# Mutating a minibinder against an FMN-binding oxidase-like protein

The target is an FMN-binding pyridoxamine 5'-phosphate oxidase-like protein from Actinomycetota, possibly a single domain. Its binding site spans strands, loops and helices, mixing aromatic side chains with arginines and lysines.

Target sequence: MPDHPFDVDAFLAAPRTARLATNTPAGPAVRPVWFLWEEGAFWTLTGPWAKLRQHVEADPRVAVVVDDCDLATGRVRQVMARGGAELLPFDVPRGRRKLSRYLGPDESRWDRRFTGYLYGDPTAGGAVWLRLAPATLTVKDLSYAVEPPAGPASP

The 66-residue binder meets this site with two helices and their connecting loop.

Starting binder: MKADSPEGKQLIKEMKELEKKMEAIPDEAERTQADDPHNLDGIDTYQKLSGRFNRKLMRLKELQAA

Predicted structure:
Amino acid sequence: MPDHPFDVDAFLAAPRTARLATNTPAGPAVRPVWFLWEEGAFWTLTGPWAKLRQHVEADPRVAVVVDDCDLATGRVRQVMARGGAELLPFDVPRGRRKLSRYLGPDESRWDRRFTGYLYGDPTAGGAVWLRLAPATLTVKDLSYAVEPPAGPASP
Amino acid sequence: MKADSPEGKQLIKEMKELEKKMEAIPDEAERTQADDPHNLDGIDTYQKLSGRFNRKLMRLKELQAA
């Protein structure tokens, strides 16, 4: 039973950046990525334009961290996942759901390079999903108290 | 066979040049190590080159079917 300190699905549904760690021949690599949290998994785009695909093909063990840290309020929340990455065929509906989450629902306002790859036959261009269904999921609330400012008048 | 024609030979040459450009993109991206949105230029460039390659491949197949 996942008795988490906050709502993980709501946290991951917000348009946050994840940090994705992979193993490479030069040692570990960490990349910032956009993602979609759906069906109990992280979905991120990759393809032949990046070495991420090659690294995952050679060693599928990955880790993901998504966090927030608000210094004004002291809010610190972390979701950490580990598991085996799976490369799956890209599809437009999931791609649209992912991009809409970051860019908003009005596609006419998106940088045309996003709609270019989404609708420009991304399968022929080699786009794939990197999917991580976590084998382990660690959720922490590390928030701390922020002292309120002194009032304008004190007895 | 029309694939041996000057057009067919030029298509093959251009497709090889496009493949070399496409193969170089991941090495360039390694320095940025970014994907969507962090490598939007790399994604866009790769897809444009791939589209040009595929259109030339379709033309070559038309010459081969003649």

All structures and binding effects described here are computed, not measured. Each variant carries a binder mutation and is compared with the parent sequence, the best design so far.

## Tyr46Phe

Does Tyr46, in the binder's second helix, need its hydroxyl? Tyr46Phe is predicted to be neutral, and tyrosine stays. Either ring rests against target Pro48 and Trp49, suggesting that the hydroxyl adds little.

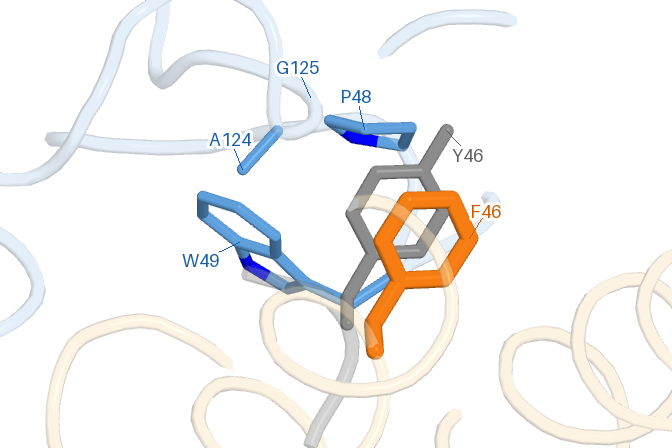
Tyr46Phe, old side chain gray and new orange, with target residues including Pro48 and Trp49 in blue. Only one of the repeated predictions is pictured each time, with dashes for its possible hydrogen bonds; the text goes by what most predictions agree on, which may be fewer bonds.

## Leu40Asp

What does an acid do at position 40 of the second helix? Leu40Asp ranks far worse. Leucine lies against target Arg113 and Phe114, whereas the variant cannot be placed reliably. Burying a carboxylate beside an aromatic ring is probably costly, even with arginine nearby.

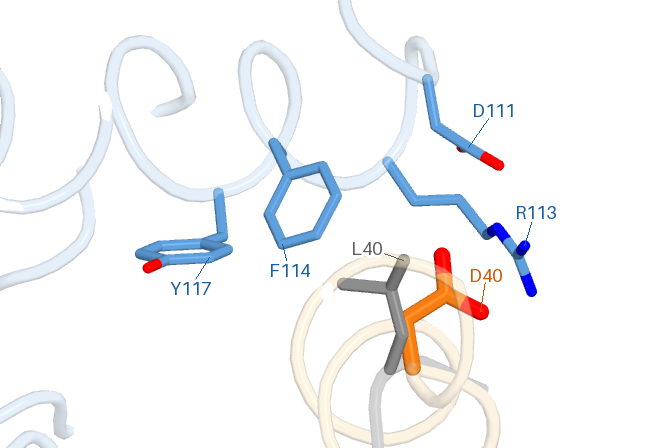
Leu40Asp overlaid on the parent's pose, near target Arg113 and Phe114.

## Asp44Glu

How does a longer acid fare one turn along? Asp44Glu ranks about the same and is not kept. Aspartate touches target Arg113, while glutamate forms a salt bridge with target Arg112, apparently an even trade.

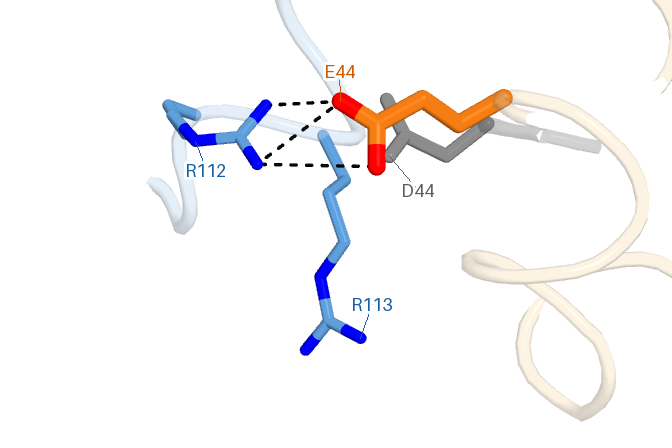
Asp44Glu beside target Arg112 and Arg113.

## Pro37Phe

What if the binder's loop proline becomes aromatic? Pro37Phe is predicted to be neutral, so proline remains. Both residues contact target Trp34 and Phe114. Binder Pro26, Gln47 and Arg55 gain contacts with target Lys51, Asp121 in Arg55's case, and Ala124 in Gln47's, without improving the ranking.

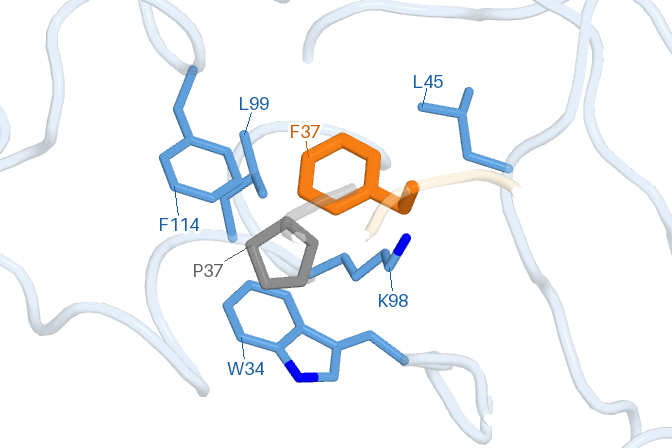
Pro37Phe near target Trp34 and Phe114, with the parent overlaid on the new pose.

## Ile43Thr

Can threonine replace isoleucine in the second helix? Ile43Thr is expected to reduce affinity greatly. Isoleucine nestles against target Trp49 and Tyr117, and the variant's placement is uncertain. A smaller, polar side chain likely covers these rings poorly.

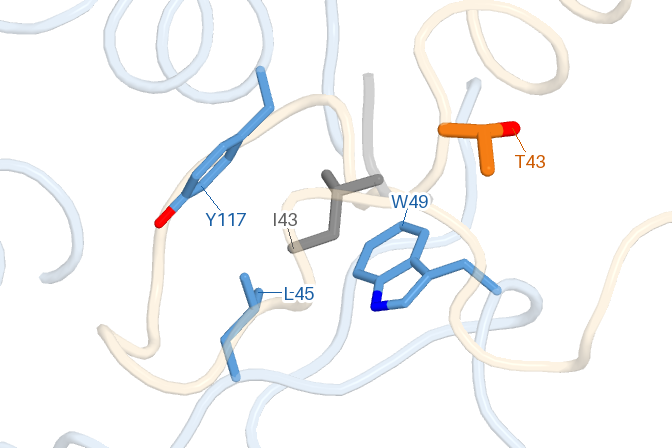
Ile43Thr overlaid on the parent's pose, near target Leu45, Trp49 and Tyr117.

## Asp44Lys

What follows from reversing the charge at position 44? Asp44Lys is inferior by the score, with no dependable binding geometry. Both acids tried here contact a target arginine, so lysine plausibly meets repulsion.

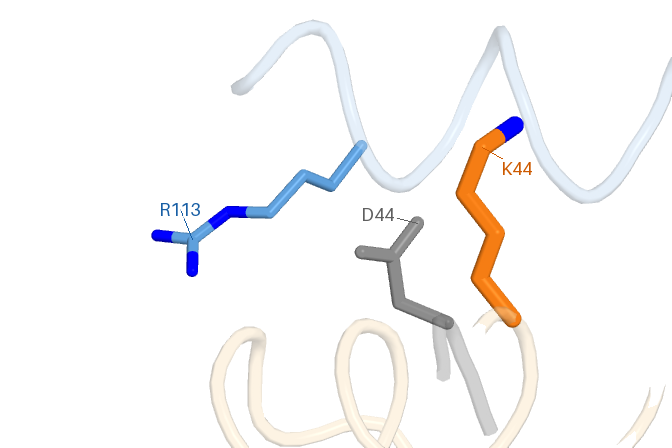
Asp44Lys beside target Arg113.

## Leu40Gln

Does position 40 accept an uncharged polar residue? Leu40Gln is predicted to be strongly deleterious. No trustworthy pose replaces the one with leucine against target Arg113 and Phe114. Charge alone therefore seems insufficient to explain the aspartate result.

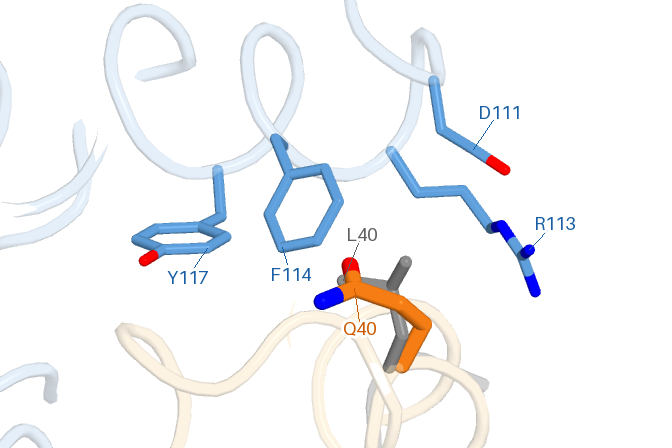
Leu40Gln overlaid on the parent's pose, near target Arg113 and Phe114.

## Leu40Tyr

How about an aromatic ring there? Leu40Tyr ranks far worse, again without a reliable pose, and the starting design remains the parent sequence. Together, these replacements suggest that the surface at target Arg113 and Phe114 suits a compact, nonpolar side chain.

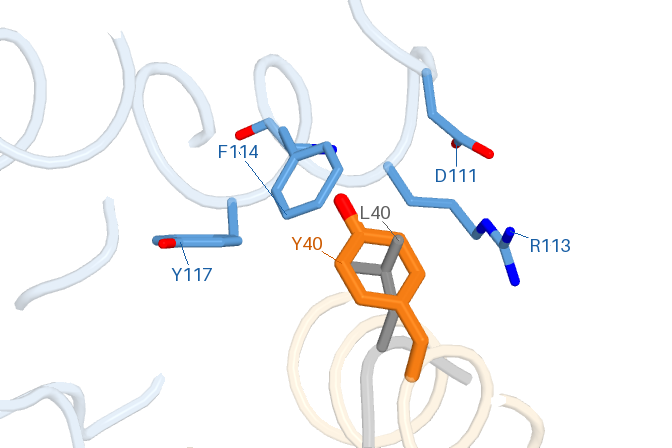
Leu40Tyr overlaid on the parent's pose, near target Arg113, Phe114 and Tyr117.

## His38Tyr

What does tyrosine do in place of the loop histidine? His38Tyr is predicted to be beneficial and becomes the parent sequence. Histidine touches target Pro32, while tyrosine also reaches Val33 on the same strand. Binder Asp35 gains hydrogen bonds to target Thr46 and Trp49, so the larger ring may help seat the whole loop.

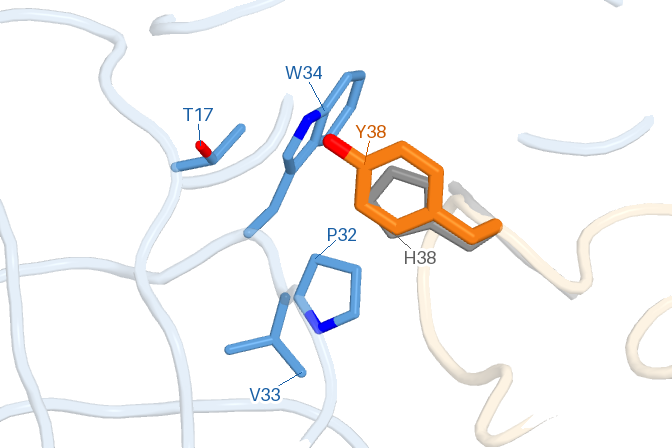
His38Tyr beside target Pro32, Val33 and Trp34.

## Tyr46Leu

Can an aliphatic residue serve at position 46? Tyr46Leu is far inferior by the score and leaves the binding mode unresolved. Since phenylalanine is tolerated, target Pro48 and Trp49 probably favor a broad, flat ring over hydrophobicity alone.

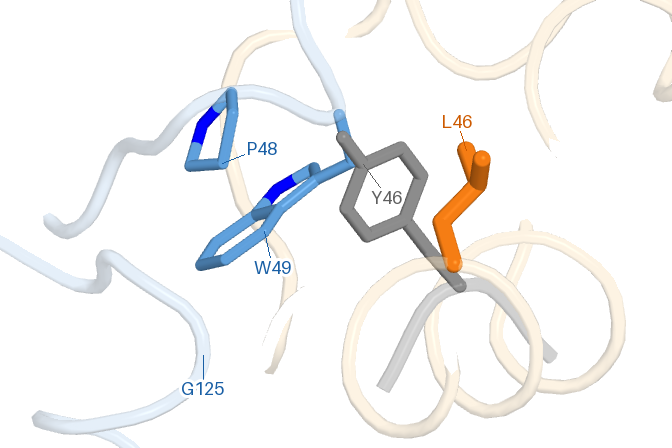
Tyr46Leu beside target Pro48 and Trp49.

## Asp36Ile

What if loop position 36 turns hydrophobic? Asp36Ile is expected to reduce affinity sharply, and no convincing pose emerges. Aspartate contacts target Leu45, forms a salt bridge with Lys98, and hydrogen-bonds to Tyr117 and, backbone to backbone, Trp34. Isoleucine cannot supply those polar side-chain interactions, a likely cause.

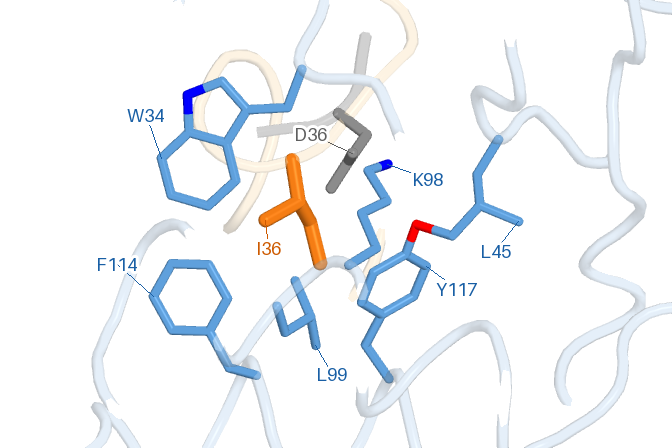
Asp36Ile among target Trp34, Leu45, Lys98 and Tyr117.

## Ile43Met

Does a flexible hydrophobe suit position 43? Ile43Met ranks level with the parent sequence and is not adopted. Methionine keeps the contacts with target Trp49 and Tyr117, though binder Gln33 loses a hydrogen bond to target Arg31. Nonpolar bulk seems to matter more than branching.

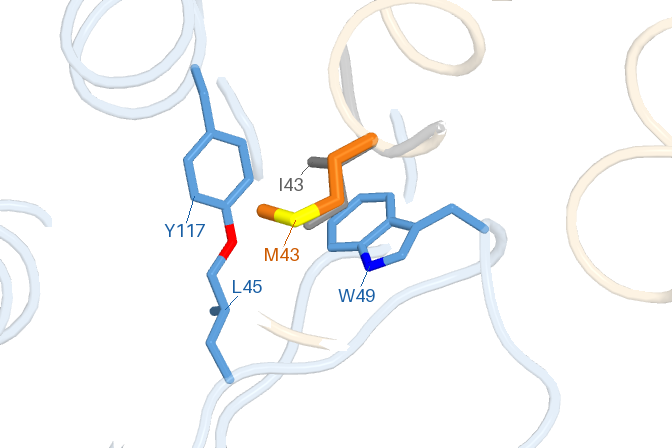
Ile43Met beside target Leu45, Trp49 and Tyr117.

## Asp36Glu

What happens when the acid at position 36 lengthens? Asp36Glu ranks far worse here, so aspartate stays. The charge facing target Lys98 is preserved, but the variant has no reliable pose. Perhaps this parent sequence cannot accommodate the extra methylene.

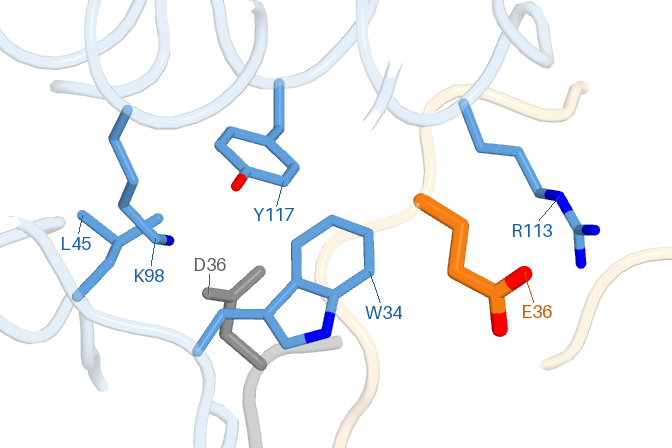
Asp36Glu overlaid on the parent's pose, near target Trp34, Lys98 and Tyr117.

## Pro26Ala

How does alanine compare with proline in the first helix? Pro26Ala is expected to enhance affinity and joins His38Tyr in the parent sequence. Alanine retains contact with target Trp49 and Ala50 and adds Lys51. Binder Glu30 gains a hydrogen bond to target His55, and binder Gln33 meets target Ala29. Removing proline's backbone constraint may let the helix settle more favorably.

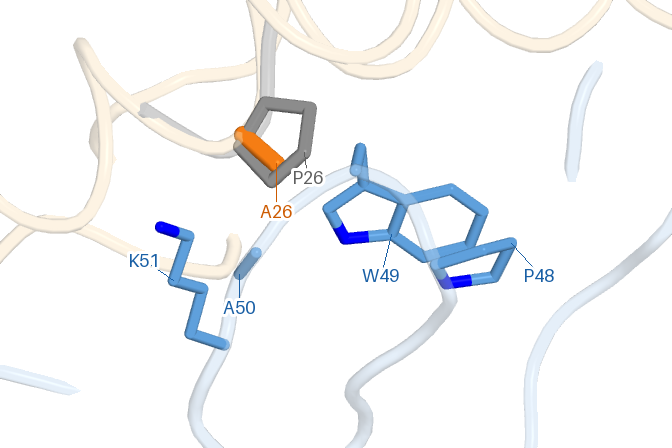
Pro26Ala beside target Trp49, Ala50 and Lys51.

## Asp36Val

Does a smaller hydrophobe fit position 36? Asp36Val is predicted to be deleterious. Valine touches target Phe114 and Tyr117 but gives up the Lys98 salt bridge and the hydrogen bonds to Trp34 and Tyr117. Binder Ile25 also leaves target Trp49. A new salt bridge from binder Glu23 to target Lys51 apparently cannot compensate.

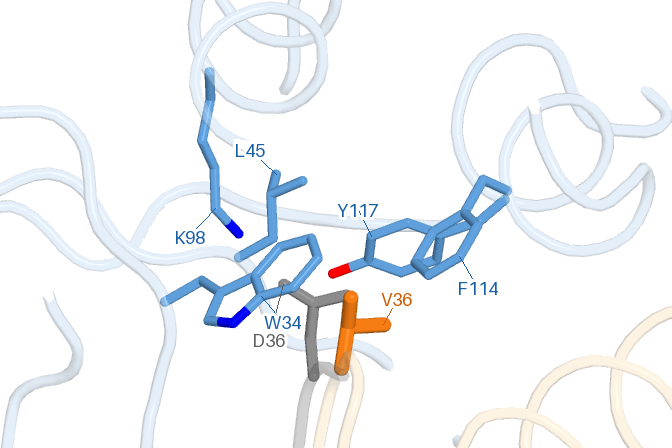
Asp36Val among target Lys98, Phe114 and Tyr117.

## Tyr46Phe with Ala26 and Tyr38

Does the hydroxyl at position 46 matter in the updated parent sequence? Tyr46Phe is again predicted to be neutral, and tyrosine is retained. Packing against target Pro48 and Trp49 persists, consistent with the ring doing the work.

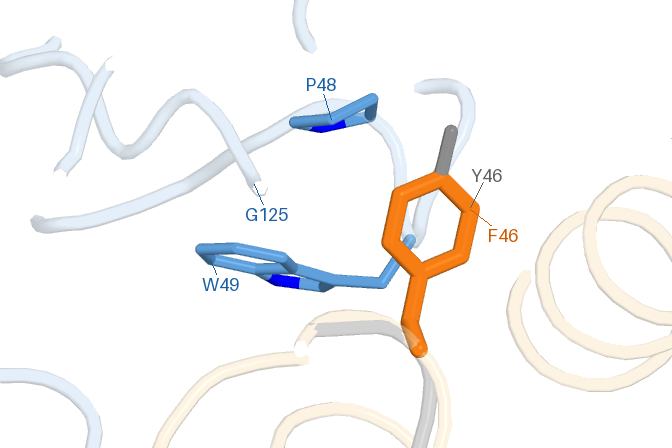
Tyr46Phe beside target Pro48, Trp49 and Gly125.

## Asp36Glu with Ala26 and Tyr38

How does the longer acid fare now that the binder carries Ala26? Asp36Glu is superior by the score and enters the parent sequence. Glutamate preserves aspartate's interactions with target Trp34, Leu45, Lys98 and Tyr117. Binder Ser50 loses packing against target Ala124, and binder Asn54 loses a hydrogen bond to the target's Thr123 backbone.

These contacts do not explain the gain. Only Pro26Ala separates this variant from the earlier Asp36Glu, so a change in the first helix may alter what the loop can accommodate.

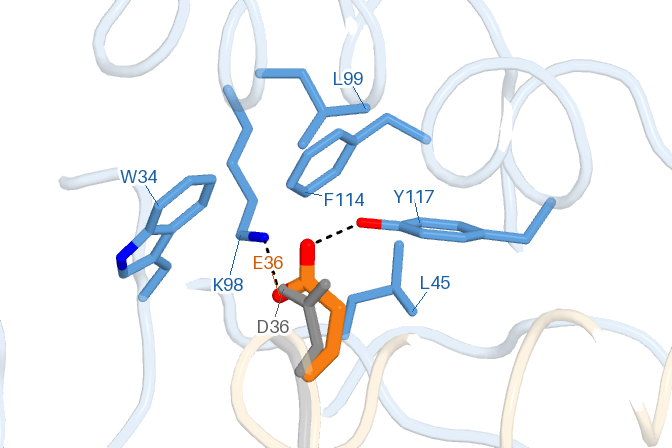
Asp36Glu among target Trp34, Leu45, Lys98 and Tyr117.

## Ala26Tyr

What does a large ring do at position 26? Ala26Tyr ranks far worse. Tyrosine keeps contact with target Ala50 and Lys51 and hydrogen-bonds to Gln54, but loses Trp49. Binder Ile25 also loses that tryptophan, and binder Asp27 its salt bridge to target Lys51. The bulk probably displaces the helix.

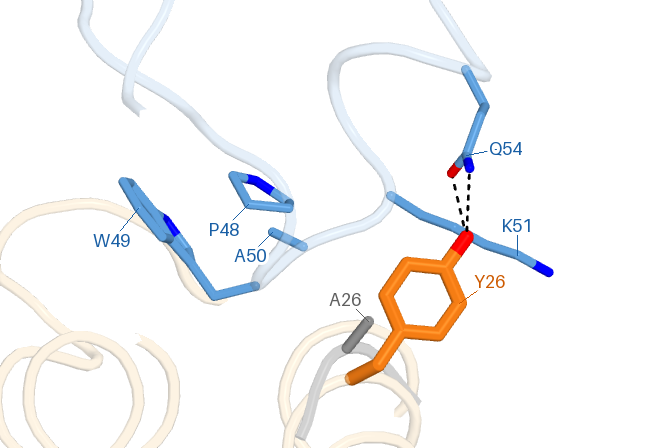
Ala26Tyr near target Trp49, Ala50, Lys51 and Gln54.

## Glu30Arg

Can arginine replace the first helix's Glu30? Glu30Arg is predicted to be strongly deleterious. Arginine still lies against target Lys51 and His55, but the salt bridge to Arg31 and the hydrogen bond to His55 disappear. Binder Ile25 loses target Trp49, while binder Ser50 regains packing against target Ala124. Repulsion from target Arg31 is a likely cause.

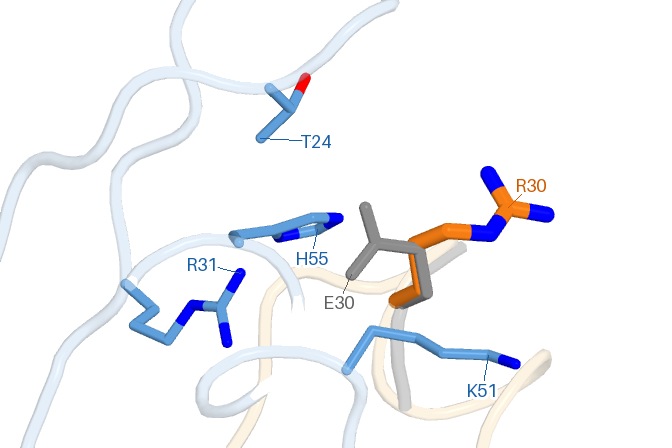
Glu30Arg near target Arg31, Lys51 and His55.

## What this target wants

The best design, Pro26Ala + Asp36Glu + His38Tyr, ranks far better than the start, and its interface is predicted with confidence.

Final binder: MKADSPEGKQLIKEMKELEKKMEAIADEAERTQADEPYNLDGIDTYQKLSGRFNRKLMRLKELQAA

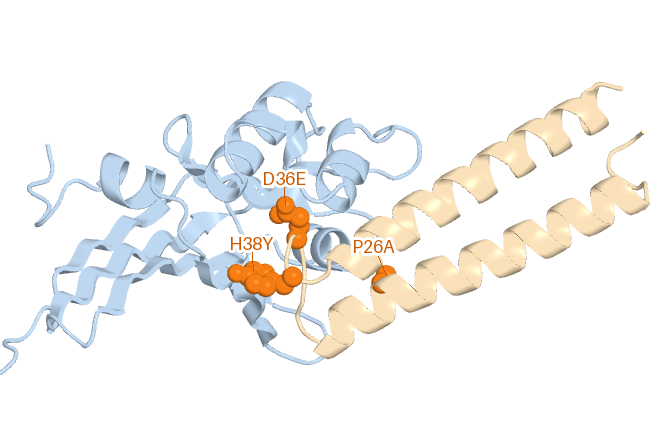
The final complex, target pale blue and binder pale orange, with the mutated side chains as orange spheres.

In the binder's first helix, the predictions favor a small alanine at 26 against target Trp49, Ala50 and Lys51, and an acid at 30 facing target Arg31 and His55. Every variant seen to lose the contact between binder Ile25 and target Trp49 ranks worse.

In the loop, they favor tyrosine at 38 over target Pro32 and Val33, and an acid at 36 for target Lys98 and Tyr117, with glutamate preferred only alongside binder Ala26. Position 37 accepts proline or phenylalanine.

In the second helix, they favor leucine at 40 against target Arg113 and Phe114, isoleucine or methionine at 43 against target Trp49 and Tyr117, either acid at 44, and an aromatic ring at 46 against target Pro48 and Trp49.

The predictions disfavor positive charge at 30 or 44, a bulky ring at 26, hydrophobes at 36, polar replacements at 40 or 43, and leucine at 46.